# Varying a helical minibinder against a bacterial cytochrome c

The starting design was a 64-residue minibinder that laid its third helix across the helices and loops of a bacterial cytochrome c. All structures and binding outcomes described here were predicted by computer, and none was measured.

Target sequence: MRIRNVAWGGLVTAALLSGGWAQAAGDSAAAVERGRYVVSTSGCNDCHTRGYPESGGKVPLEEWLRGNPVGFSGPWGTTYPANLRLVAQSLDEAQWLQAARREMRPPMPWFSLRDMSDEDLRAVYAFIRSLGEPGEAAPEYVPPGVAVNTPYIDFVPRNLPNRQAAR

Starting design: SKGKEYLDKMYKEFEKYLKEKGKPISPKVKAVADELYEQFKDVEDPILARMLGNMMKSILFYLN

Predicted structure:
Amino acid sequence: MRIRNVAWGGLVTAALLSGGWAQAAGDSAAAVERGRYVVSTSGCNDCHTRGYPESGGKVPLEEWLRGNPVGFSGPWGTTYPANLRLVAQSLDEAQWLQAARREMRPPMPWFSLRDMSDEDLRAVYAFIRSLGEPGEAAPEYVPPGVAVNTPYIDFVPRNLPNRQAAR
Amino acid sequence: SKGKEYLDKMYKEFEKYLKEKGKPISPKVKAVADELYEQFKDVEDPILARMLGNMMKSILFYLN
């Protein structure tokens, strides 16, 4: 009884895991395809994938959405495009949907993500989770007035009509 | 150009959003929008234009 029951329990567990994974992979294939389309057309790669604009969108899939070490500086400080693979791996699907509804620092167009349907947000999540090893985190946010030691693009306005008057 | 098209589109969406919320656009925010437009209006690459347009909308919303 004891040894035979343990052997049967092990086989059943292995069979369930194998069957579950095969079903999940099949069910998510359409979501992954939809997610790729939404990511490609919504502009997620433009900032979150290194070299995407410079290459005319010709970055291999293995490099997609791993974040960018080049900051975007302005009155908000300096923000970095997150490694979306890491973000998606740190959240379950419900948490992903909640995160997508929140306001974010510039220049992330958070309102576009907020307005995306739940179906499309789930598809994007499935796609990003399919991309494989995330690599390293993007640099952390740097507040205004703190030195920035990474490359960055500066969005501070110049030559405004009233700048001299404020002095 | 593609830069002009995207910047115009994103600014119109920003205006529409503020109008729906009953909020004015501050003169300072309009000046920032004009600066970004002058800097990037000649961009021809469609991916870069999309990136800059989306970024402008986010920046203007933050500042207003």

Near the beginning of helix 3, binder Ile47 rested against target Tyr52, Pro53 and Gly56, while binder Arg50 and Met51 met target Asp46. Further along, binder Met55, Ile59, Phe61 and Tyr62 lay on a target surface rich in prolines and aromatic rings, including Trp76, Pro107, Phe111 and Phe155. From helix 2, binder Val32 reached target Pro157.

Each design below was made from, and compared with, the best design so far, called the template. All mutations were in the binder.

## Design 1: Tyr62Gln

With Tyr62Gln, near the end of helix 3, predicted affinity was lower. The tyrosine had lain against target Trp76 and Pro106, whereas glutamine kept only Pro106, and binder Leu63 also parted from target Pro75. A flexible polar amide probably covered these rings less well than an aromatic face. The starting design remained the template.

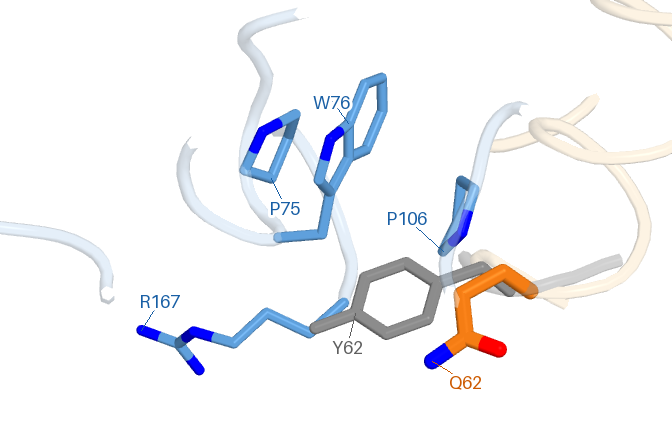
Tyr62Gln near target Pro75, Trp76 and Pro106, with the old side chain in gray, the new one in orange and target residues in blue. The close-ups each come from a single predicted structure, whose polar contacts are dashed; the text goes by what most predictions agree on, which may be fewer bonds.

## Design 2: Arg50Tyr

Arg50Tyr, in helix 3, was predicted to weaken binding greatly. Arginine had formed a salt bridge with target Asp46, hydrogen-bonded to the backbone of target Ser40 and touched target Gly43. The variant could not be placed reliably on the target, so its contacts were unknown, but a neutral ring cannot supply that charge pairing. The mutation was dropped.

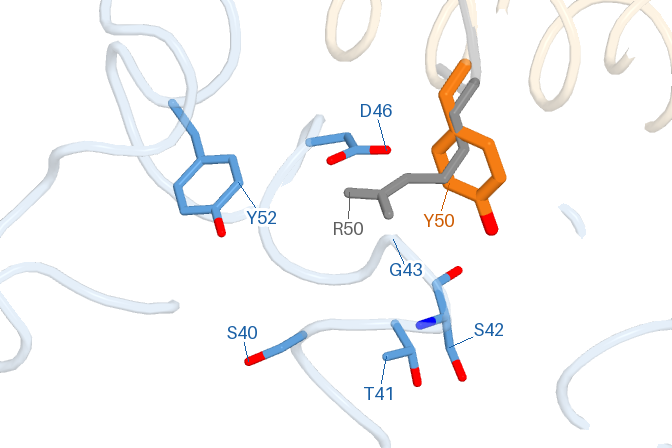
Arg50Tyr laid onto the template's pose, near target Ser40, Gly43 and Asp46.

## Design 3: Arg50Thr

Computed binding went down sharply with Arg50Thr, and the template kept its arginine. Again the binder's position was too uncertain to interpret. Threonine is polar but short and uncharged, which suggested that the site around target Asp46 and Ser40 needed arginine's reach and charge, and that tyrosine's bulk had not been the only problem.

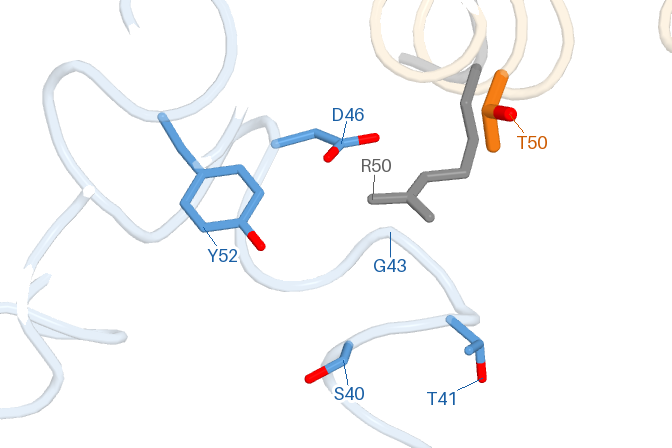
Arg50Thr beside target Ser40, Gly43 and Asp46.

## Design 4: Arg50Asn and Asn54Asp

Together, Arg50Asn and Asn54Asp were predicted to destabilize the complex. Binder Asn50 hydrogen-bonded to target Asp46, but the salt bridge and the bond to target Ser40 were gone. One helical turn away, binder Asp54 kept the contact with target Pro109 while bringing a negative charge close to Asp46. Lost attraction and added repulsion may both have contributed, and neither mutation was kept.

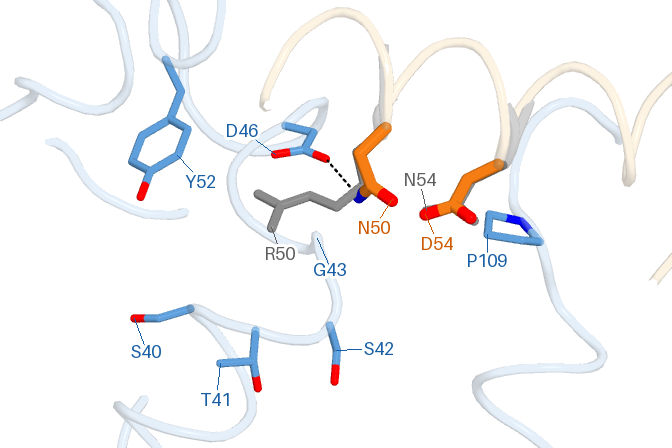
Arg50Asn and Asn54Asp with target Ser40, Asp46 and Pro109.

## Design 5: Glu35Ala

Glu35Ala, in helix 2, was expected to enhance affinity. The glutamate had only grazed target Pro157 and Arg158, and alanine made no lasting contact, so the position itself offered little explanation.

Elsewhere, binder Tyr17 met target Phe111, binder Glu20 formed a salt bridge with target Arg114, and binder Val32 moved from target Pro157 to Leu160. Binder Ser58 and Leu63 lost touch with target Phe111 and Pro75, respectively. Alanine favors helices and may have helped indirectly. This design became the template.

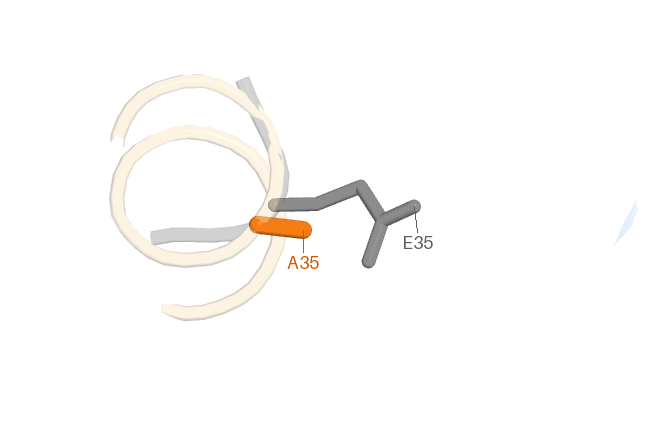
Glu35Ala with the old binder laid onto the new pose and no target residue close enough to be drawn.

## Design 6: Phe61Lys

Predicted affinity was lower after Phe61Lys in helix 3. In the template, phenylalanine touched target Trp110 and Phe111, while lysine reached only Phe111. The surrounding contacts that had changed with Glu35Ala also reverted. A charged, flexible chain was probably a poor substitute for a ring on this aromatic patch, and Phe61 stayed.

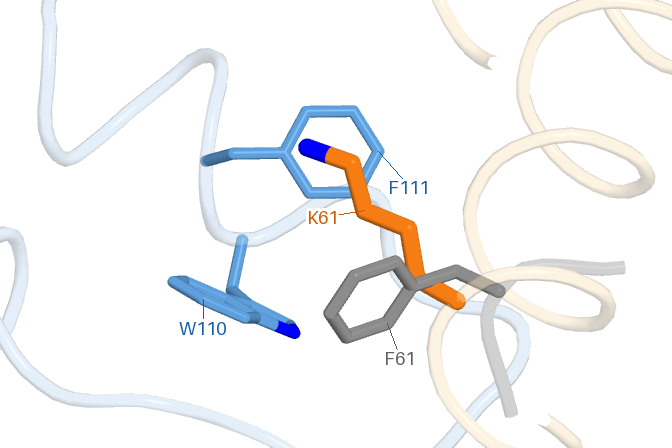
Phe61Lys next to target Trp110 and Phe111.

## Design 7: Phe61Leu and Tyr62Gln

Combining Phe61Leu with Tyr62Gln was expected to reduce affinity substantially. Binder Leu61 held on to target Phe111 but lost Trp110, and binder Gln62 held on to target Pro106 but lost Pro75 and Trp76. Each position thus gave up a tryptophan partner, a plausible cause of the large drop. Leucine was not tried alone, so its share was uncertain. The template was unchanged.

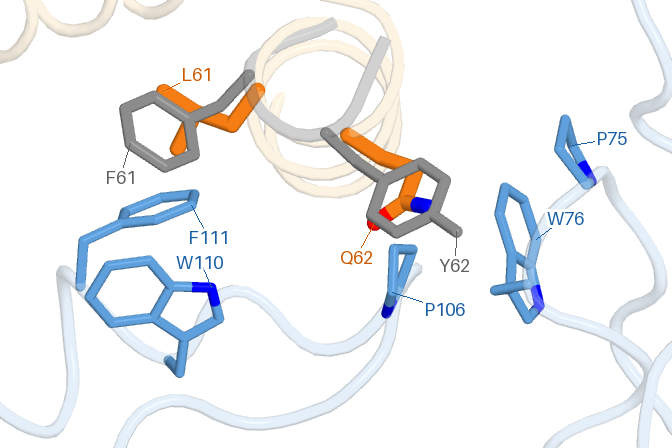
Phe61Leu and Tyr62Gln among target Pro75, Trp76, Pro106, Trp110 and Phe111.

## Design 8: Arg50Gly and Asn54Arg

The pair Arg50Gly and Asn54Arg was predicted to destabilize the complex severely. Binder Gly50 had no stable contact, while Arg54 took over the salt bridge to target Asp46. It stayed against target Pro109 but lost the asparagine's hydrogen bond to the backbone of target Ser42.

A positive charge near Asp46 was apparently not enough. The fit of Arg50 against target Ser40 and Gly43 may also have mattered, and glycine may have loosened the helix. Both mutations were discarded.

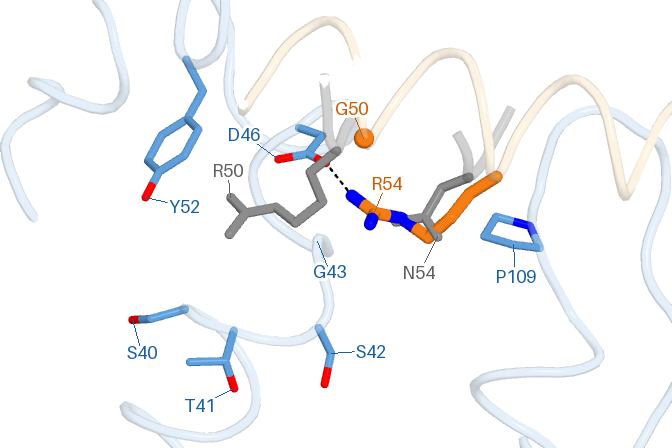
Arg50Gly and Asn54Arg near target Ser40, Ser42, Asp46 and Pro109.

## Design 9: Ile59Tyr

Computed binding went up with Ile59Tyr in helix 3. Isoleucine had touched target Trp76, Pro107 and Phe155. Tyrosine gave up Pro107 but extended to target Pro75 and Pro157, and the binder shifted.

In helix 2, binder Val32 returned from target Leu160 to Pro157, binder Leu36 met target Phe155, and binder Gln39 hydrogen-bonded to the backbone of target Arg158. Helix 1 let go of target Phe111 and Arg114. The benefit could have come from the new seating as much as from the ring itself. This design became the template.

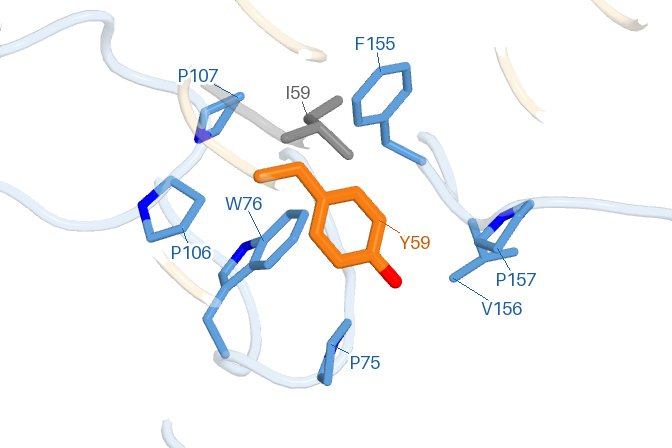
Ile59Tyr among target Pro75, Trp76, Pro107, Phe155 and Pro157.

## Design 10: Asp45Asn

Asp45Asn, in the loop before helix 3, left predicted affinity about the same. Aspartate had only brushed target Pro53, whereas asparagine hydrogen-bonded to its backbone. Such a bond may do little more than replace one made with water. The mutation was not carried forward.

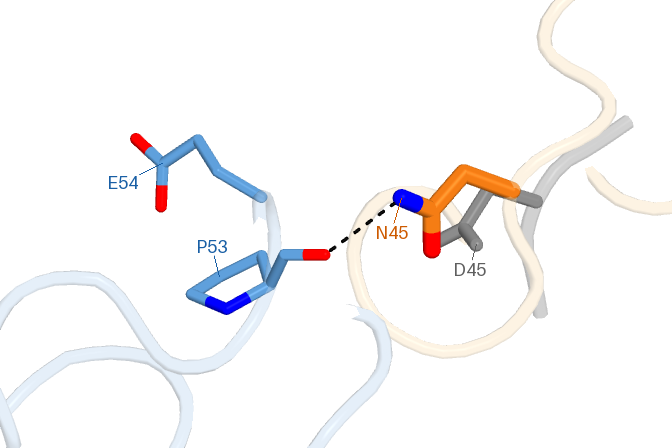
Asp45Asn beside target Pro53 and Glu54.

## Design 11: Phe40Tyr

Computed binding hardly moved with Phe40Tyr in helix 2. Either ring rested on target Phe155, so the added hydroxyl seemed to be simply tolerated. Binder Gln39 gained a hydrogen bond to the backbone of target Val156 without a clear benefit, and the template stayed as it was.

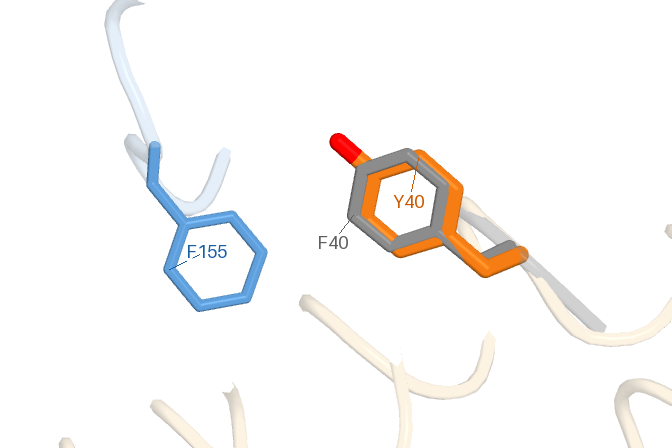
Phe40Tyr next to target Phe155.

## Design 12: Met55Ala

Met55Ala, in the middle of helix 3, was predicted to weaken binding. Methionine had stretched between target Phe72, Pro107 and Phe155, but alanine reached only Phe155. Binder Leu36 and Phe40 also lost contact with that ring, suggesting that the long side chain supported a wider hydrophobic cluster. Met55 was retained.

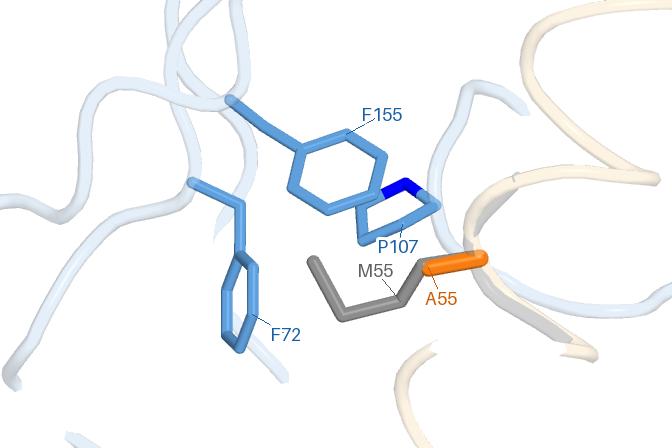
Met55Ala with target Phe72, Pro107 and Phe155.

## Design 13: Tyr59Met

The mutation Tyr59Met was expected to reduce affinity. Methionine preserved the contacts with target Trp76 and Phe155 but not those with Pro75 and Pro157. Binder Leu36 and Gln39 separated from target Phe155 and Arg158, respectively. New contacts from binder Tyr17 to target Phe111 and Asp115 apparently did not compensate, and the template kept Tyr59.

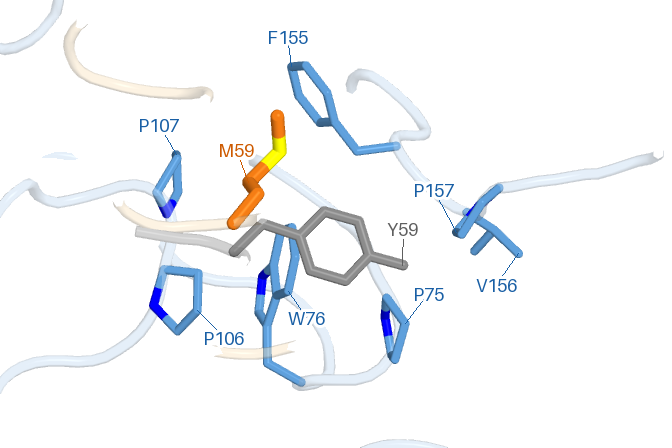
Tyr59Met among target Pro75, Trp76, Phe155 and Pro157.

## Design 14: Tyr17Glu and Phe40Tyr

With Tyr17Glu and Phe40Tyr, predicted affinity was higher. In helix 1, Tyr17 had lacked a consistent partner in the template, whereas glutamate formed a salt bridge with target Arg114. Binder Tyr40 stayed on target Phe155, and binder Gln39 again bonded to the backbone of target Val156. The gain came even though binder Lys21 now lay near the similarly charged Arg114 and binder Ser58 lost target Phe111.

Because Phe40Tyr alone had changed little on the same template, Glu17 was the likelier cause, although the mutations may have cooperated. Both entered the template.

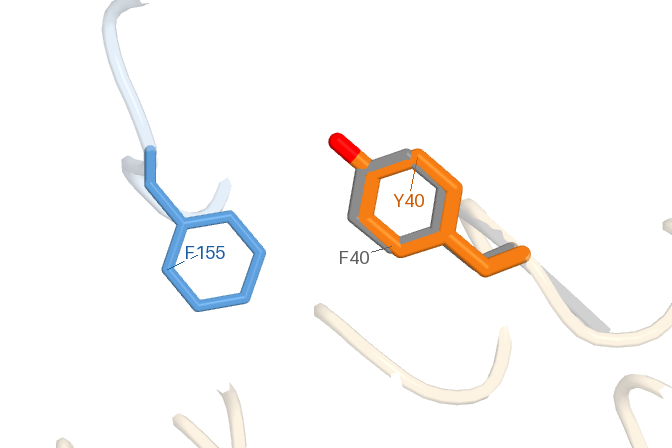
The Phe40Tyr mutation of this design beside target Phe155.

## Design 15: Ala31Glu and Tyr59Ile

Ala31Glu together with Tyr59Ile made no clear difference to computed binding. In helix 2, position 31 only skimmed target Leu160 with either side chain. Binder Ile59 touched target Trp76 and Pro107, giving up tyrosine's contacts with Pro75, Phe155 and Pro157. Binder Leu36 and Gln39 also lost contacts, while binder Ala35 gained target Pro157. These exchanges did not readily explain the even outcome, and neither mutation was adopted.

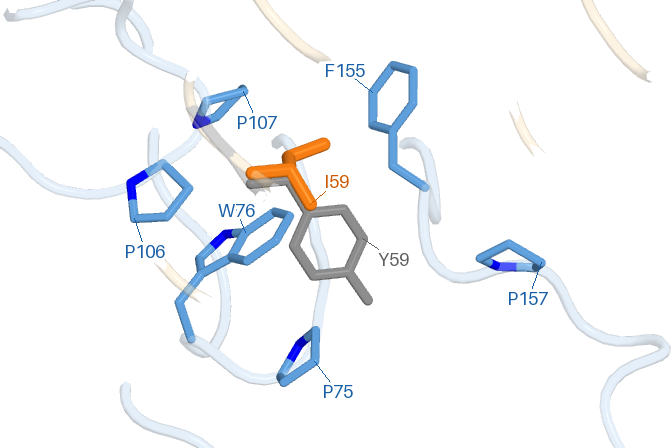
The Tyr59Ile mutation of this design near target Trp76, Pro107 and Phe155.

## Design 16: Phe61Trp

Phe61Trp was expected to leave affinity essentially unchanged. Tryptophan lay against target Trp110 and Phe111, as phenylalanine had, and binder Ala35 picked up target Pro157. Set beside the lysine and leucine variants, this suggested that an aromatic ring suited the site but extra size added little. The template kept Phe61.

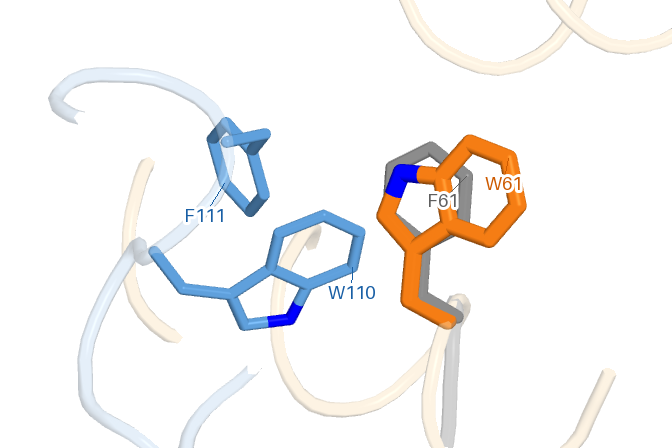
Phe61Trp next to target Trp110 and Phe111.

## Design 17: Tyr59Ile

On its own, Tyr59Ile left the predicted stability of the complex about level. Isoleucine kept target Trp76 and Phe155 and traded Pro75 and Pro157 for Pro107 and Val156. Binder Ala35 replaced Val32 and Gln39 against target Pro157, and Gln39 lost its bond to target Val156.

Tyrosine's earlier advantage therefore seemed to depend on the surrounding sequence, since it was no longer evident with binder Glu17 and Tyr40 present. The template was retained.

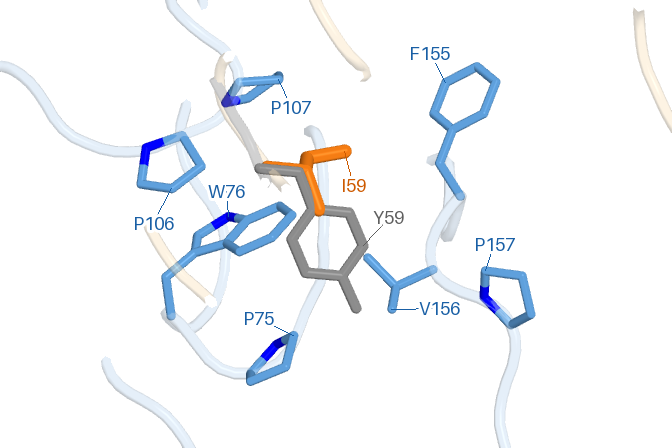
Tyr59Ile among target Trp76, Pro107, Phe155, Val156 and Pro157.

## The final design and what the target favored

The best design overall was design 14, carrying Tyr17Glu, Glu35Ala, Phe40Tyr and Ile59Tyr. Its predicted affinity was far higher than that of the starting design, and its interface was modelled with confidence.

Final design: SKGKEYLDKMYKEFEKELKEKGKPISPKVKAVADALYEQYKDVEDPILARMLGNMMKSYLFYLN

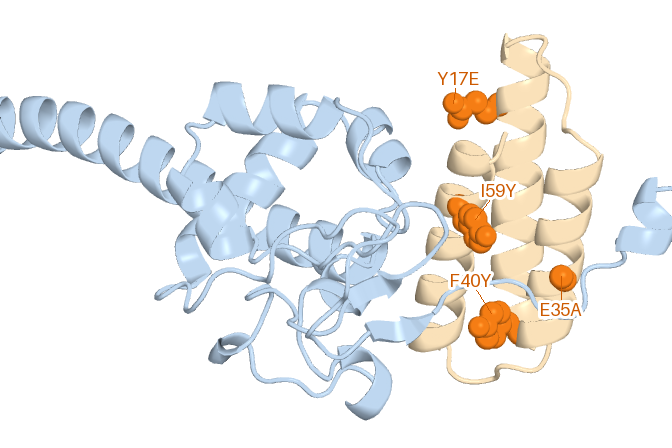
The whole final complex, with the target in pale blue, the binder in pale orange and side chains that differ from the start as orange spheres.

The predictions favored an interface carried by binder helix 3, with arginine at position 50 to engage target Asp46 and the Ser40 backbone. They favored a long hydrophobic side chain at 55, here methionine, against target Phe72, Pro107 and Phe155. Aromatic rings were preferred at 61, facing target Trp110 and Phe111, and at 62, facing target Trp76 and Pro106. At 59, beside target Trp76, tyrosine did better than methionine and matched or exceeded isoleucine, depending on the template.

On the flanking helices, the predictions favored alanine over glutamate at 35, accepted phenylalanine or tyrosine at 40, and probably rewarded an acidic side chain at 17 near target Arg114. They argued against replacing or relocating binder Arg50, trimming Met55 to alanine, or removing the rings at 61 and 62. An acid at 54, close to target Asp46, also looked best avoided, although it was tried only alongside another mutation.